# Reading a minibinder's interface with a bacterial GIY-YIG nuclease family protein

The starting design is a 79-residue minibinder that lays a strand alongside a strand of its target, a bacterial GIY-YIG nuclease family protein. All structures and outcomes here are model predictions, untested by experiment.

Target: MPASTPDQALGGWWLYVLRCADDSLYCGISTDVERRLAEHRSGGPRAARYVRGRAPLQELLRVALPDQPTALRCERWFKSLSRPQKLAVLAGRRVIPHASLKDGCKMGC

Starting binder: QQEEERRVRIIVIPIRVSPRYSVIMIYVEEEERGRVRRRAYIIVEDKILGEPIPYEYNVESFEEALKYFMRIAEAVAQQ

The predicted pose of the binder on its target:
Amino acid sequence: MPASTPDQALGGWWLYVLRCADDSLYCGISTDVERRLAEHRSGGPRAARYVRGRAPLQELLRVALPDQPTALRCERWFKSLSRPQKLAVLAGRRVIPHASLKDGCKMGC
Amino acid sequence: QQEEERRVRIIVIPIRVSPRYSVIMIYVEEEERGRVRRRAYIIVEDKILGEPIPYEYNVESFEEALKYFMRIAEAVAQQ
């Protein structure tokens, strides 16, 4: 059984969302969120340009996904939301529509 | 190199929101070397479209985990 600790035990994909120091939101996908977050927090060349200079970074949410295409669709969906809608997702007041993660599926926007 | 004990406490709370949707919270509290990590896995299952969606939160308490769980269950109920 995969443990609740590091995400490397699952071998899957994650969407993750960070709050930056200026209260902006950063969203990305990864197979190893702990490693990616360490890269972002380092501020080095492996950190996303957007997050450089916006430390500290706070992880707000991860969403486990079965493969890269699904993770990309989830990322696209999240990025399409307005800021109030993003905040609702992060707080648990709005959920990811399963249809938005299916191949060729359009969200019910 | 001394042996270290890792302690884990897991609480699972399932709820059937409707014939189509279920939500399961798995709350995991891990203690190692006096450090405690608390995570909530809130898994939304759509029985028609399949594949569960697990939301993972770092939390400070079981109460905080339950808050996310109840919110997500309510949001799912409105689908």

On binder strand 4, P54 and E56 pair backbone to backbone with target A64 and R62, while Y55 and Y57 rest against target L61. Binder strand 3 and the following loop gather around target H98. The binder's helix lies along the target from A91 to V95.

Mutations are always in the binder. Each candidate is compared with the parent, the best design so far.

## 1. What does E56Q do on strand 4?

Result: A large predicted loss. The parent's E56 hydrogen-bonds to target W14 and lies against target R62, but with glutamine the binder cannot be placed reliably. The contacts do not settle why so small a change costs so much.

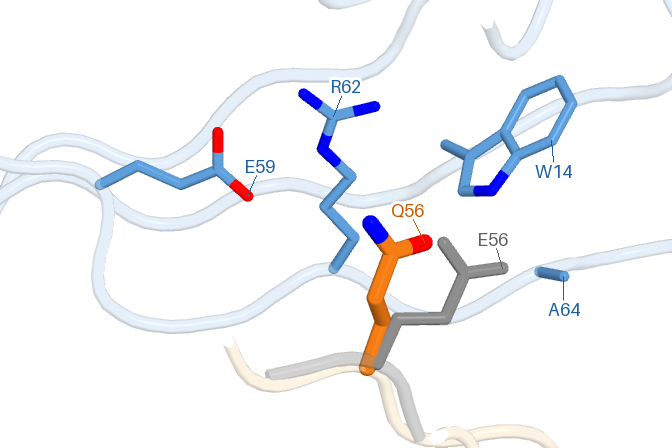
E56Q overlaid on the parent's pose near target W14, E59, R62 and A64, with the old side chain gray, the new one orange and target residues blue. Here and below, any dashes link polar atoms that lie close in one sampled model; the description keeps to bonds found in a majority of the models.

## 2. How does E51M fare in the loop before strand 4?

Result: A predicted gain makes this the new parent. Glutamate offers only a backbone hydrogen bond to target H98. Methionine keeps it and settles against target P66, H98, L101 and K102, while binder A75 picks up target V95. A flexible, nonpolar chain probably suits this largely hydrophobic patch better than a carboxylate.

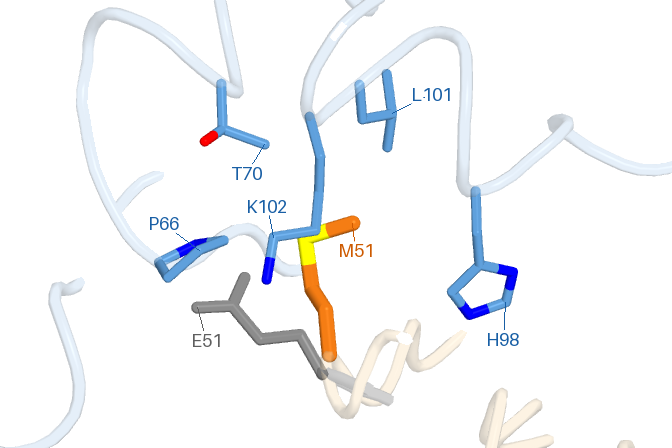
E51M beside target P66, T70, H98, L101 and K102.

## 3. What happens with D46S, R71Y, I72R and A75S together?

Result: The predicted loss is large, and the binding pose becomes uncertain. In the parent, D46 touches target H98, while R71, I72 and A75 cover the target's A91–V95 stretch. Replacing nonpolar neighbors of target V95 with polar ones may hurt, but no mutation is isolated.

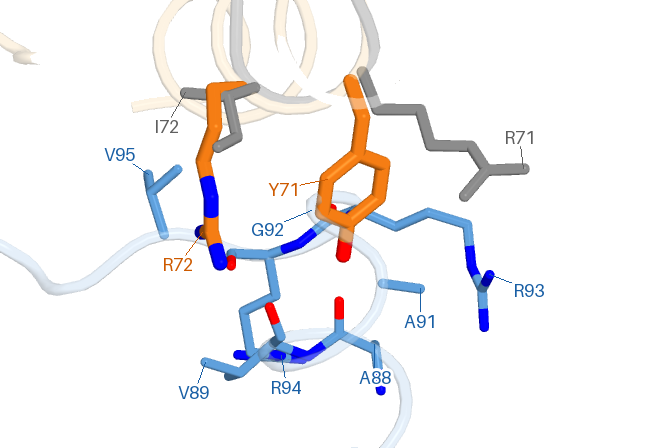
R71Y and I72R overlaid on the parent's pose near target A91, G92, R93 and V95.

## 4. What comes of combining M51H, I53T, E56I and A75F?

Result: A large predicted loss, with no dependable pose. The parent's M51 and I53 both cover target H98 and L101, so more polar replacements may weaken that cluster. The changes beside target R62 and V95, at binder positions 56 and 75, could also be responsible.

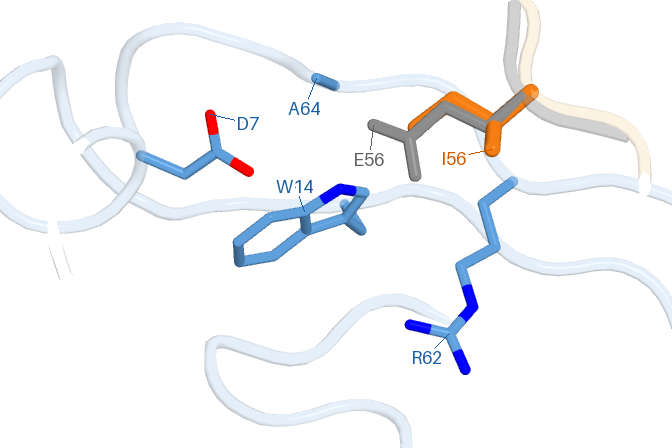
E56I overlaid on the parent's pose near target D7, W14, R62 and A64.

## 5. Does moving a side-chain branch with I53L matter?

Result: It brings a large predicted loss. Isoleucine nestles against target I96, H98 and L101, whereas leucine yields no trustworthy complex. The two are equal in size and similarly hydrophobic, so shape, or isoleucine's greater preference for strands, is the likely difference.

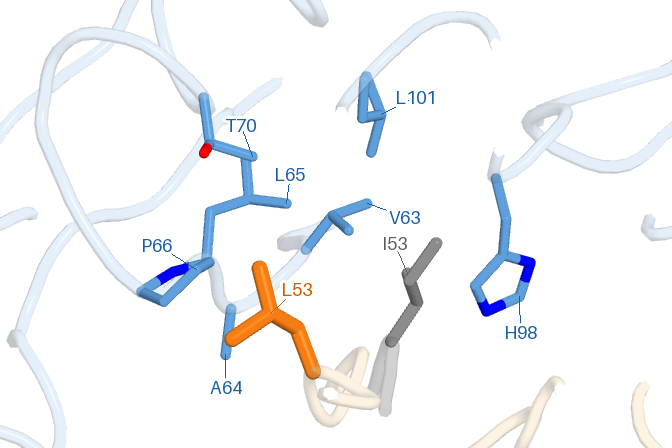
I53L overlaid on the parent's pose near target V63, P66, H98 and L101.

## 6. What is the effect of Y68F in the helix?

Result: Essentially no predicted change, so the parent stays. Either ring rests on target A91, suggesting that the hydroxyl adds little. Elsewhere, binder Y57 loses its hydrogen bond to target L90, and binder R71 no longer sits close to the like charge of target R93.

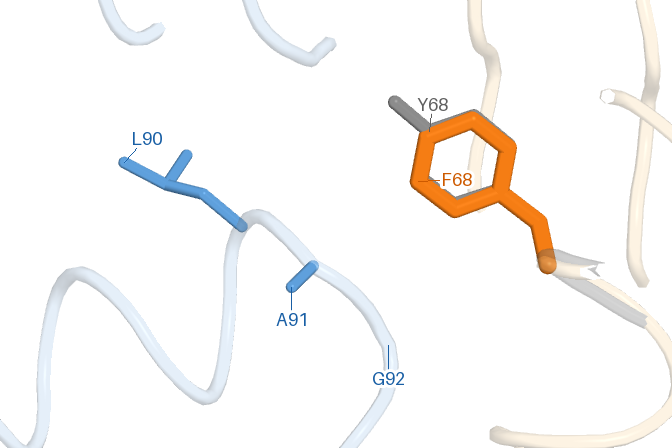
Y68F beside target L90, A91 and G92.

## 7. How does the smaller ring of Y57H fare on strand 4?

Result: This candidate suffers a large predicted loss. Tyrosine lies against target L61 and hydrogen-bonds to the backbone of target L90, but histidine holds no lasting contact. The binder shifts, parting M51 from target H98 and A75 from target V95. Histidine may be too short to span this site.

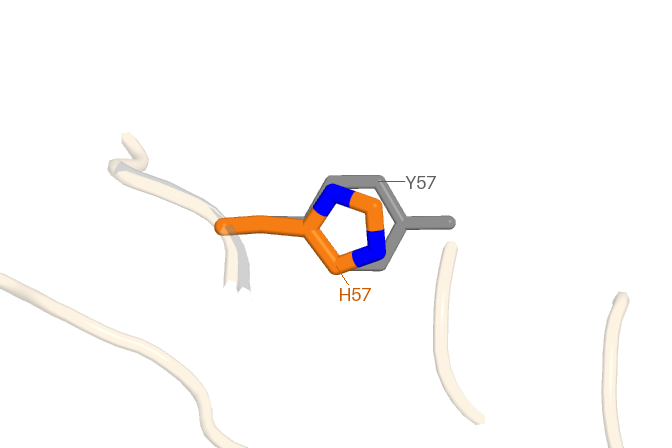
Y57H with the old binder overlaid on the new pose, where no target residue is close enough to draw.

## 8. What does Y41F change on strand 3?

Result: The prediction is level with the parent, which is kept. Phenylalanine meets target P6, where tyrosine has no consistent partner. Binder E56 loses its hydrogen bond to target W14, and R37 replaces R39 as the binder arginine near target R62. These small shifts may cancel.

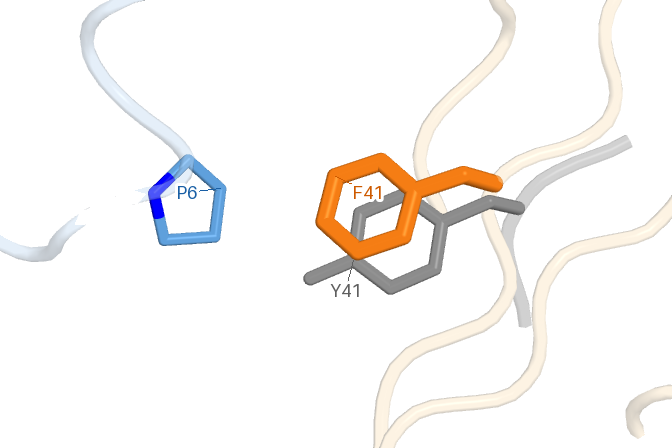
Y41F beside target P6.

## 9. Where do V44G, M51F, E56Y and A75T lead?

Result: To a large predicted loss, with the docking left in doubt. The parent's V44 and M51 both touch target H98. Glycine removes a side chain and may loosen strand 3, while rings at 51 and 56 add bulk. These effects cannot be separated from that of A75T beside target V95.

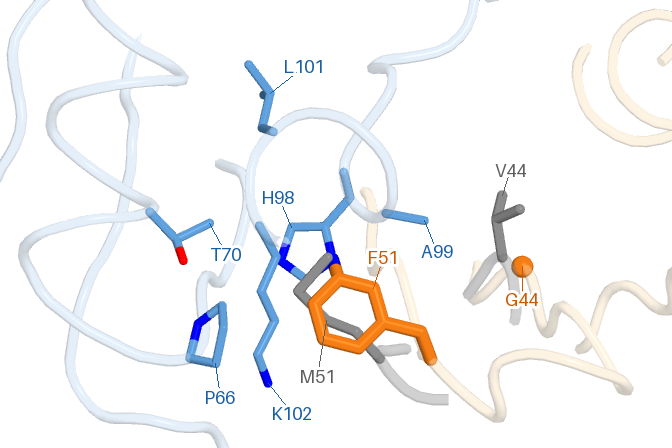
M51F and V44G near target P66, H98, A99, L101 and K102.

## 10. What follows from E45H on strand 3?

Result: No appreciable change is predicted, and the parent stands. Both side chains only graze target H98. Neighboring binder V44 loses its backbone hydrogen bond to that histidine at no evident cost.

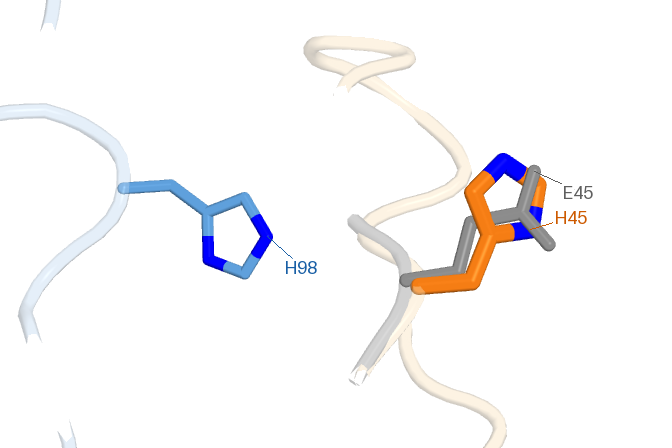
E45H beside target H98.

## 11. And E45N at the same position?

Result: Another predicted tie with the parent. Asparagine also just brushes target H98, and the V44 hydrogen bond again disappears. Acid, ring and amide fare alike, probably because position 45 is peripheral.

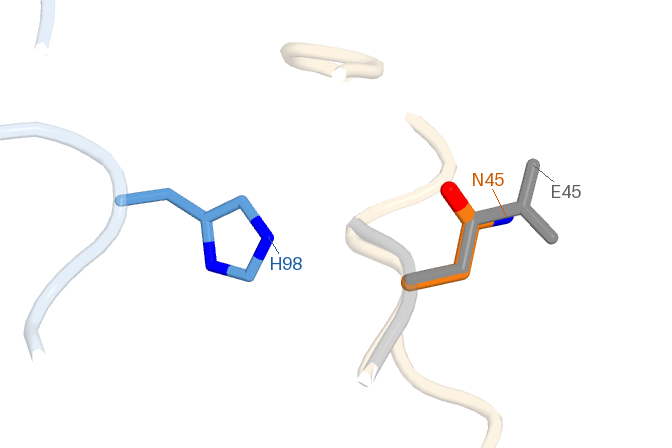
E45N beside target H98.

## 12. How does the aromatic M51Y sit in the loop?

Result: The outcome is a predicted loss. Tyrosine keeps target P66 and the backbone bond to H98, but gives up methionine's packing against target H98, L101 and K102. Binder I53 also leaves L101 and V44 loses its hydrogen bond, though Y55 gains target V63. A rigid ring seems to fit this patch less well.

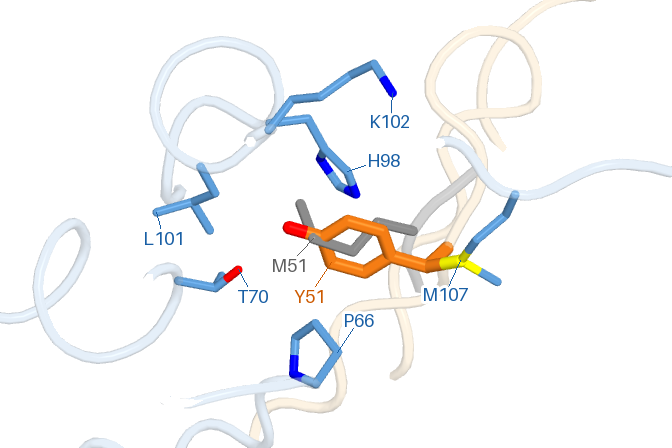
M51Y near target P66, H98, L101, K102 and M107.

## 13. What about the branched M51L?

Result: It is predicted to match the parent, so methionine stays. Leucine retains target P66, H98 and L101 and the backbone bond, missing only K102. This suggests that the patch wants aliphatic bulk, with no special need for sulfur.

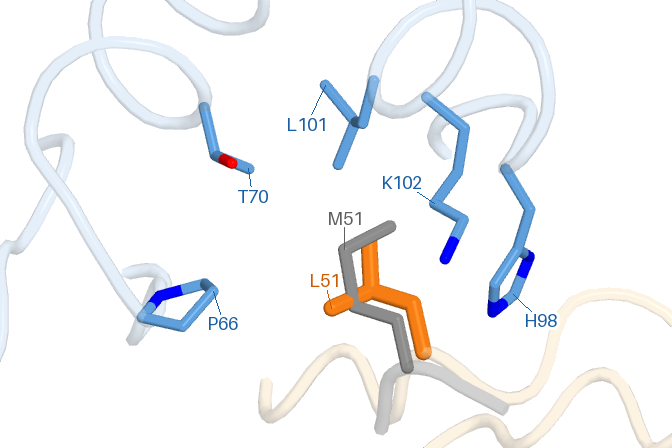
M51L beside target P66, T70, H98, L101 and K102.

## 14. What does V76N do near the end of the helix?

Result: A large loss is predicted, and no convincing pose emerges. The parent's V76 joins I72 and A75 around target V95. An amide probably suits this nonpolar contact poorly, since burying it costs hydrogen bonds to water.

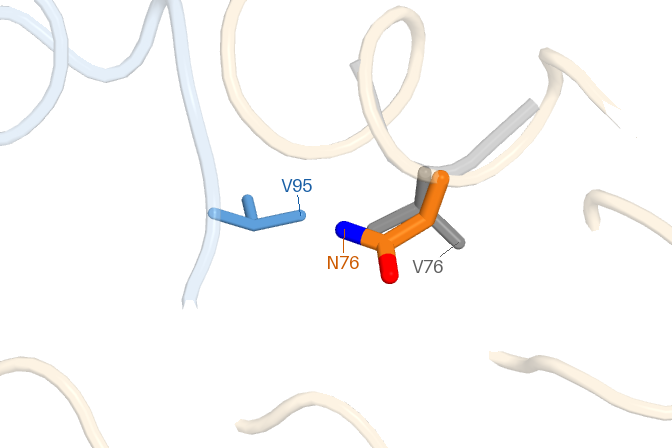
V76N overlaid on the parent's pose beside target V95.

## 15. How do D46T, Y55D, Y57S and Y68M fare as a set?

Result: They give a large predicted loss and an unresolved binding position. The parent's Y55 touches target L61, V95 and I96 and hydrogen-bonds to the I96 backbone, while Y57 also covers L61. Small polar replacements would plausibly leave that surface bare, though the changes beside target H98 and A91 may contribute.

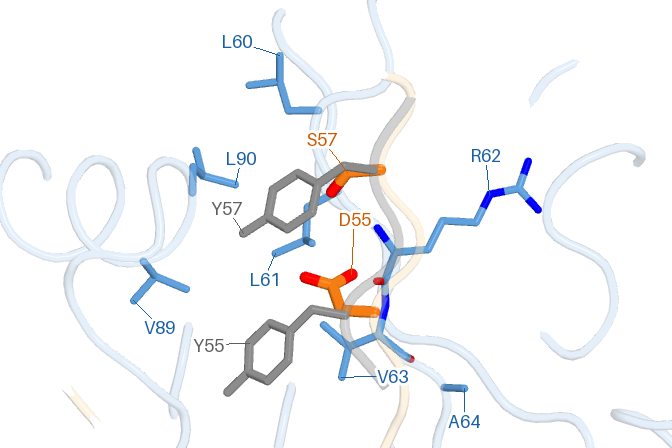
Y55D and Y57S overlaid on the parent's pose near target L61, R62, V63 and L90.

## 16. What do P54T, E56V, Y68F and R71N do together?

Result: The set earns a predicted gain and becomes the parent. T54 and V56 preserve the backbone pairing with target A64 and R62, and valine lies against target W14 where glutamate made a hydrogen bond. F68 stays on target A91. N71 keeps arginine's bond to the A91 backbone and its contact with target G92, without placing a positive charge near target R93.

Elsewhere, binder R39 gains a salt bridge to target E34, Y41 reaches target L10, and Q79 meets target V95. Strand-friendly side chains and less repulsion may both help, but no single mutation can be credited. Y68F alone was neutral in the previous parent.

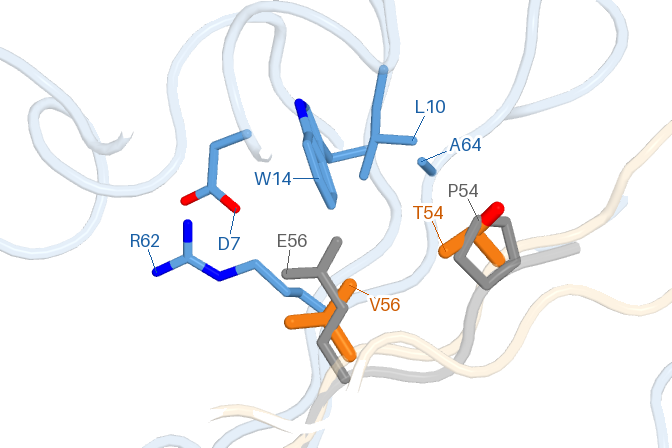
E56V and P54T near target D7, L10, W14, R62 and A64.

## 17. What does adding a negative charge with N71E do?

Result: The prediction hardly moves, and asparagine is retained. Glutamate stays against target G92 but loses the bond to the A91 backbone, and it forms no salt bridge with target R93. Binder A75 gains R93, while Y41 loses target L10.

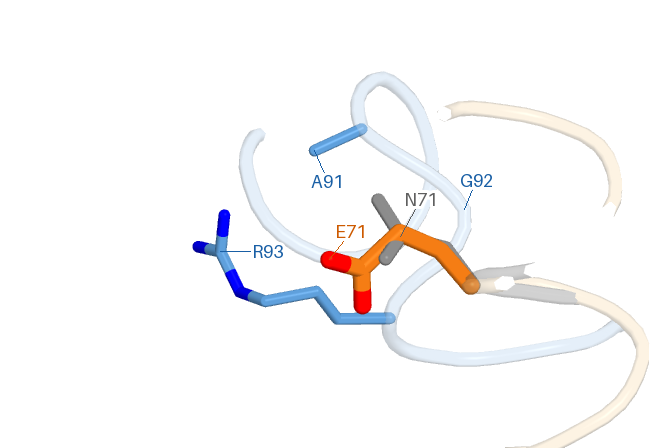
N71E beside target A91, G92 and R93.

## 18. What is the net effect of Y41F, E45L, Y57K and A73V?

Result: Neither gain nor loss is predicted, so the parent remains. F41 touches target P6, D7 and L10 without tyrosine's hydrogen bond to D7. L45 only skims target H98, and V73 has no regular target partner. K57 leaves target L61 but still reaches the L90 backbone, while binder F68 gains target L61 and G92, perhaps compensating. Binder R39 loses its salt bridge to target E34, and L49 its backbone bond to target K102.

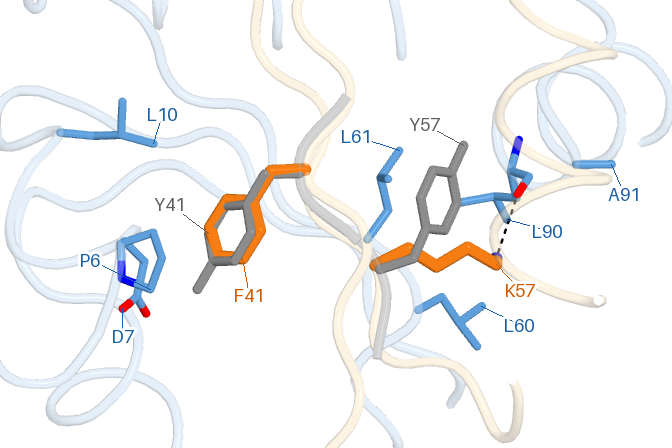
Y57K and Y41F near target P6, D7, L10, L61 and L90.

## 19. How does the binder respond to Y41N, D46S, Y55S and Y57I?

Result: With a large predicted loss. N41 lets go of target P6, D7 and L10, and S46 of target H98. S55 and I57 only brush the strand around target L61, without the tyrosines' hydrogen bonds. The pose moves, separating binder I53 from target L101, and I72 and A75 from target V95. Losing the central rings is a plausible cause, but is not isolated.

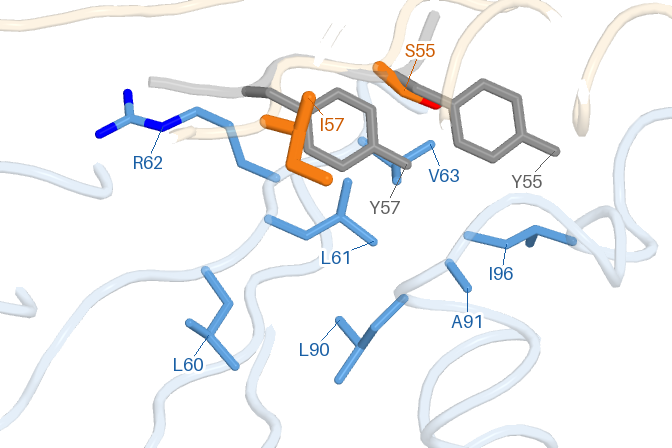
Y55S and Y57I near target L60, L61, R62, V63, L90 and I96.

## The design carried forward

The best design is candidate 16, which carries E51M, P54T, E56V, Y68F and R71N. It shows a large predicted gain over the start, and its interface is modelled with confidence.

Final binder: QQEEERRVRIIVIPIRVSPRYSVIMIYVEEEERGRVRRRAYIIVEDKILGMPITYVYNVESFEEALKFFMNIAEAVAQQ

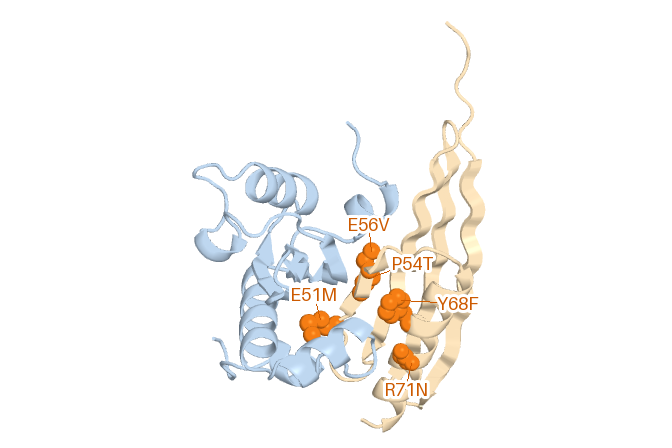
The final complex, with the target pale blue, the binder pale orange and side chains that differ from the start as orange spheres.

## What this target wants from a binder

The predictions favor a strand paired with target R62 and A64 through binder positions 56 and 54. Threonine at 54 and valine at 56 belong to the best combination, while replacing glutamate 56 with glutamine alone is strongly disfavored.

Around target P66, H98 and L101, they favor aliphatic side chains of particular shapes. Methionine or leucine at binder 51 does better than glutamate or tyrosine, and 53 needs isoleucine over leucine.

Against target L61, tyrosines at binder 55 and 57 are the best-supported choice. Every candidate replacing Y55 shows a large predicted loss, although always alongside other mutations. At 57, histidine is disfavored, while lysine is tolerated in one combination.

Along the helix, the predictions favor nonpolar residues around target V95, as supplied by binder I72, A75 and V76, and argue against asparagine at 76. Either tyrosine or phenylalanine serves at 68, and asparagine or glutamate at 71. Position 45 accepts varied chemistry, and 41 takes either of those rings, but neither position offers a predicted gain.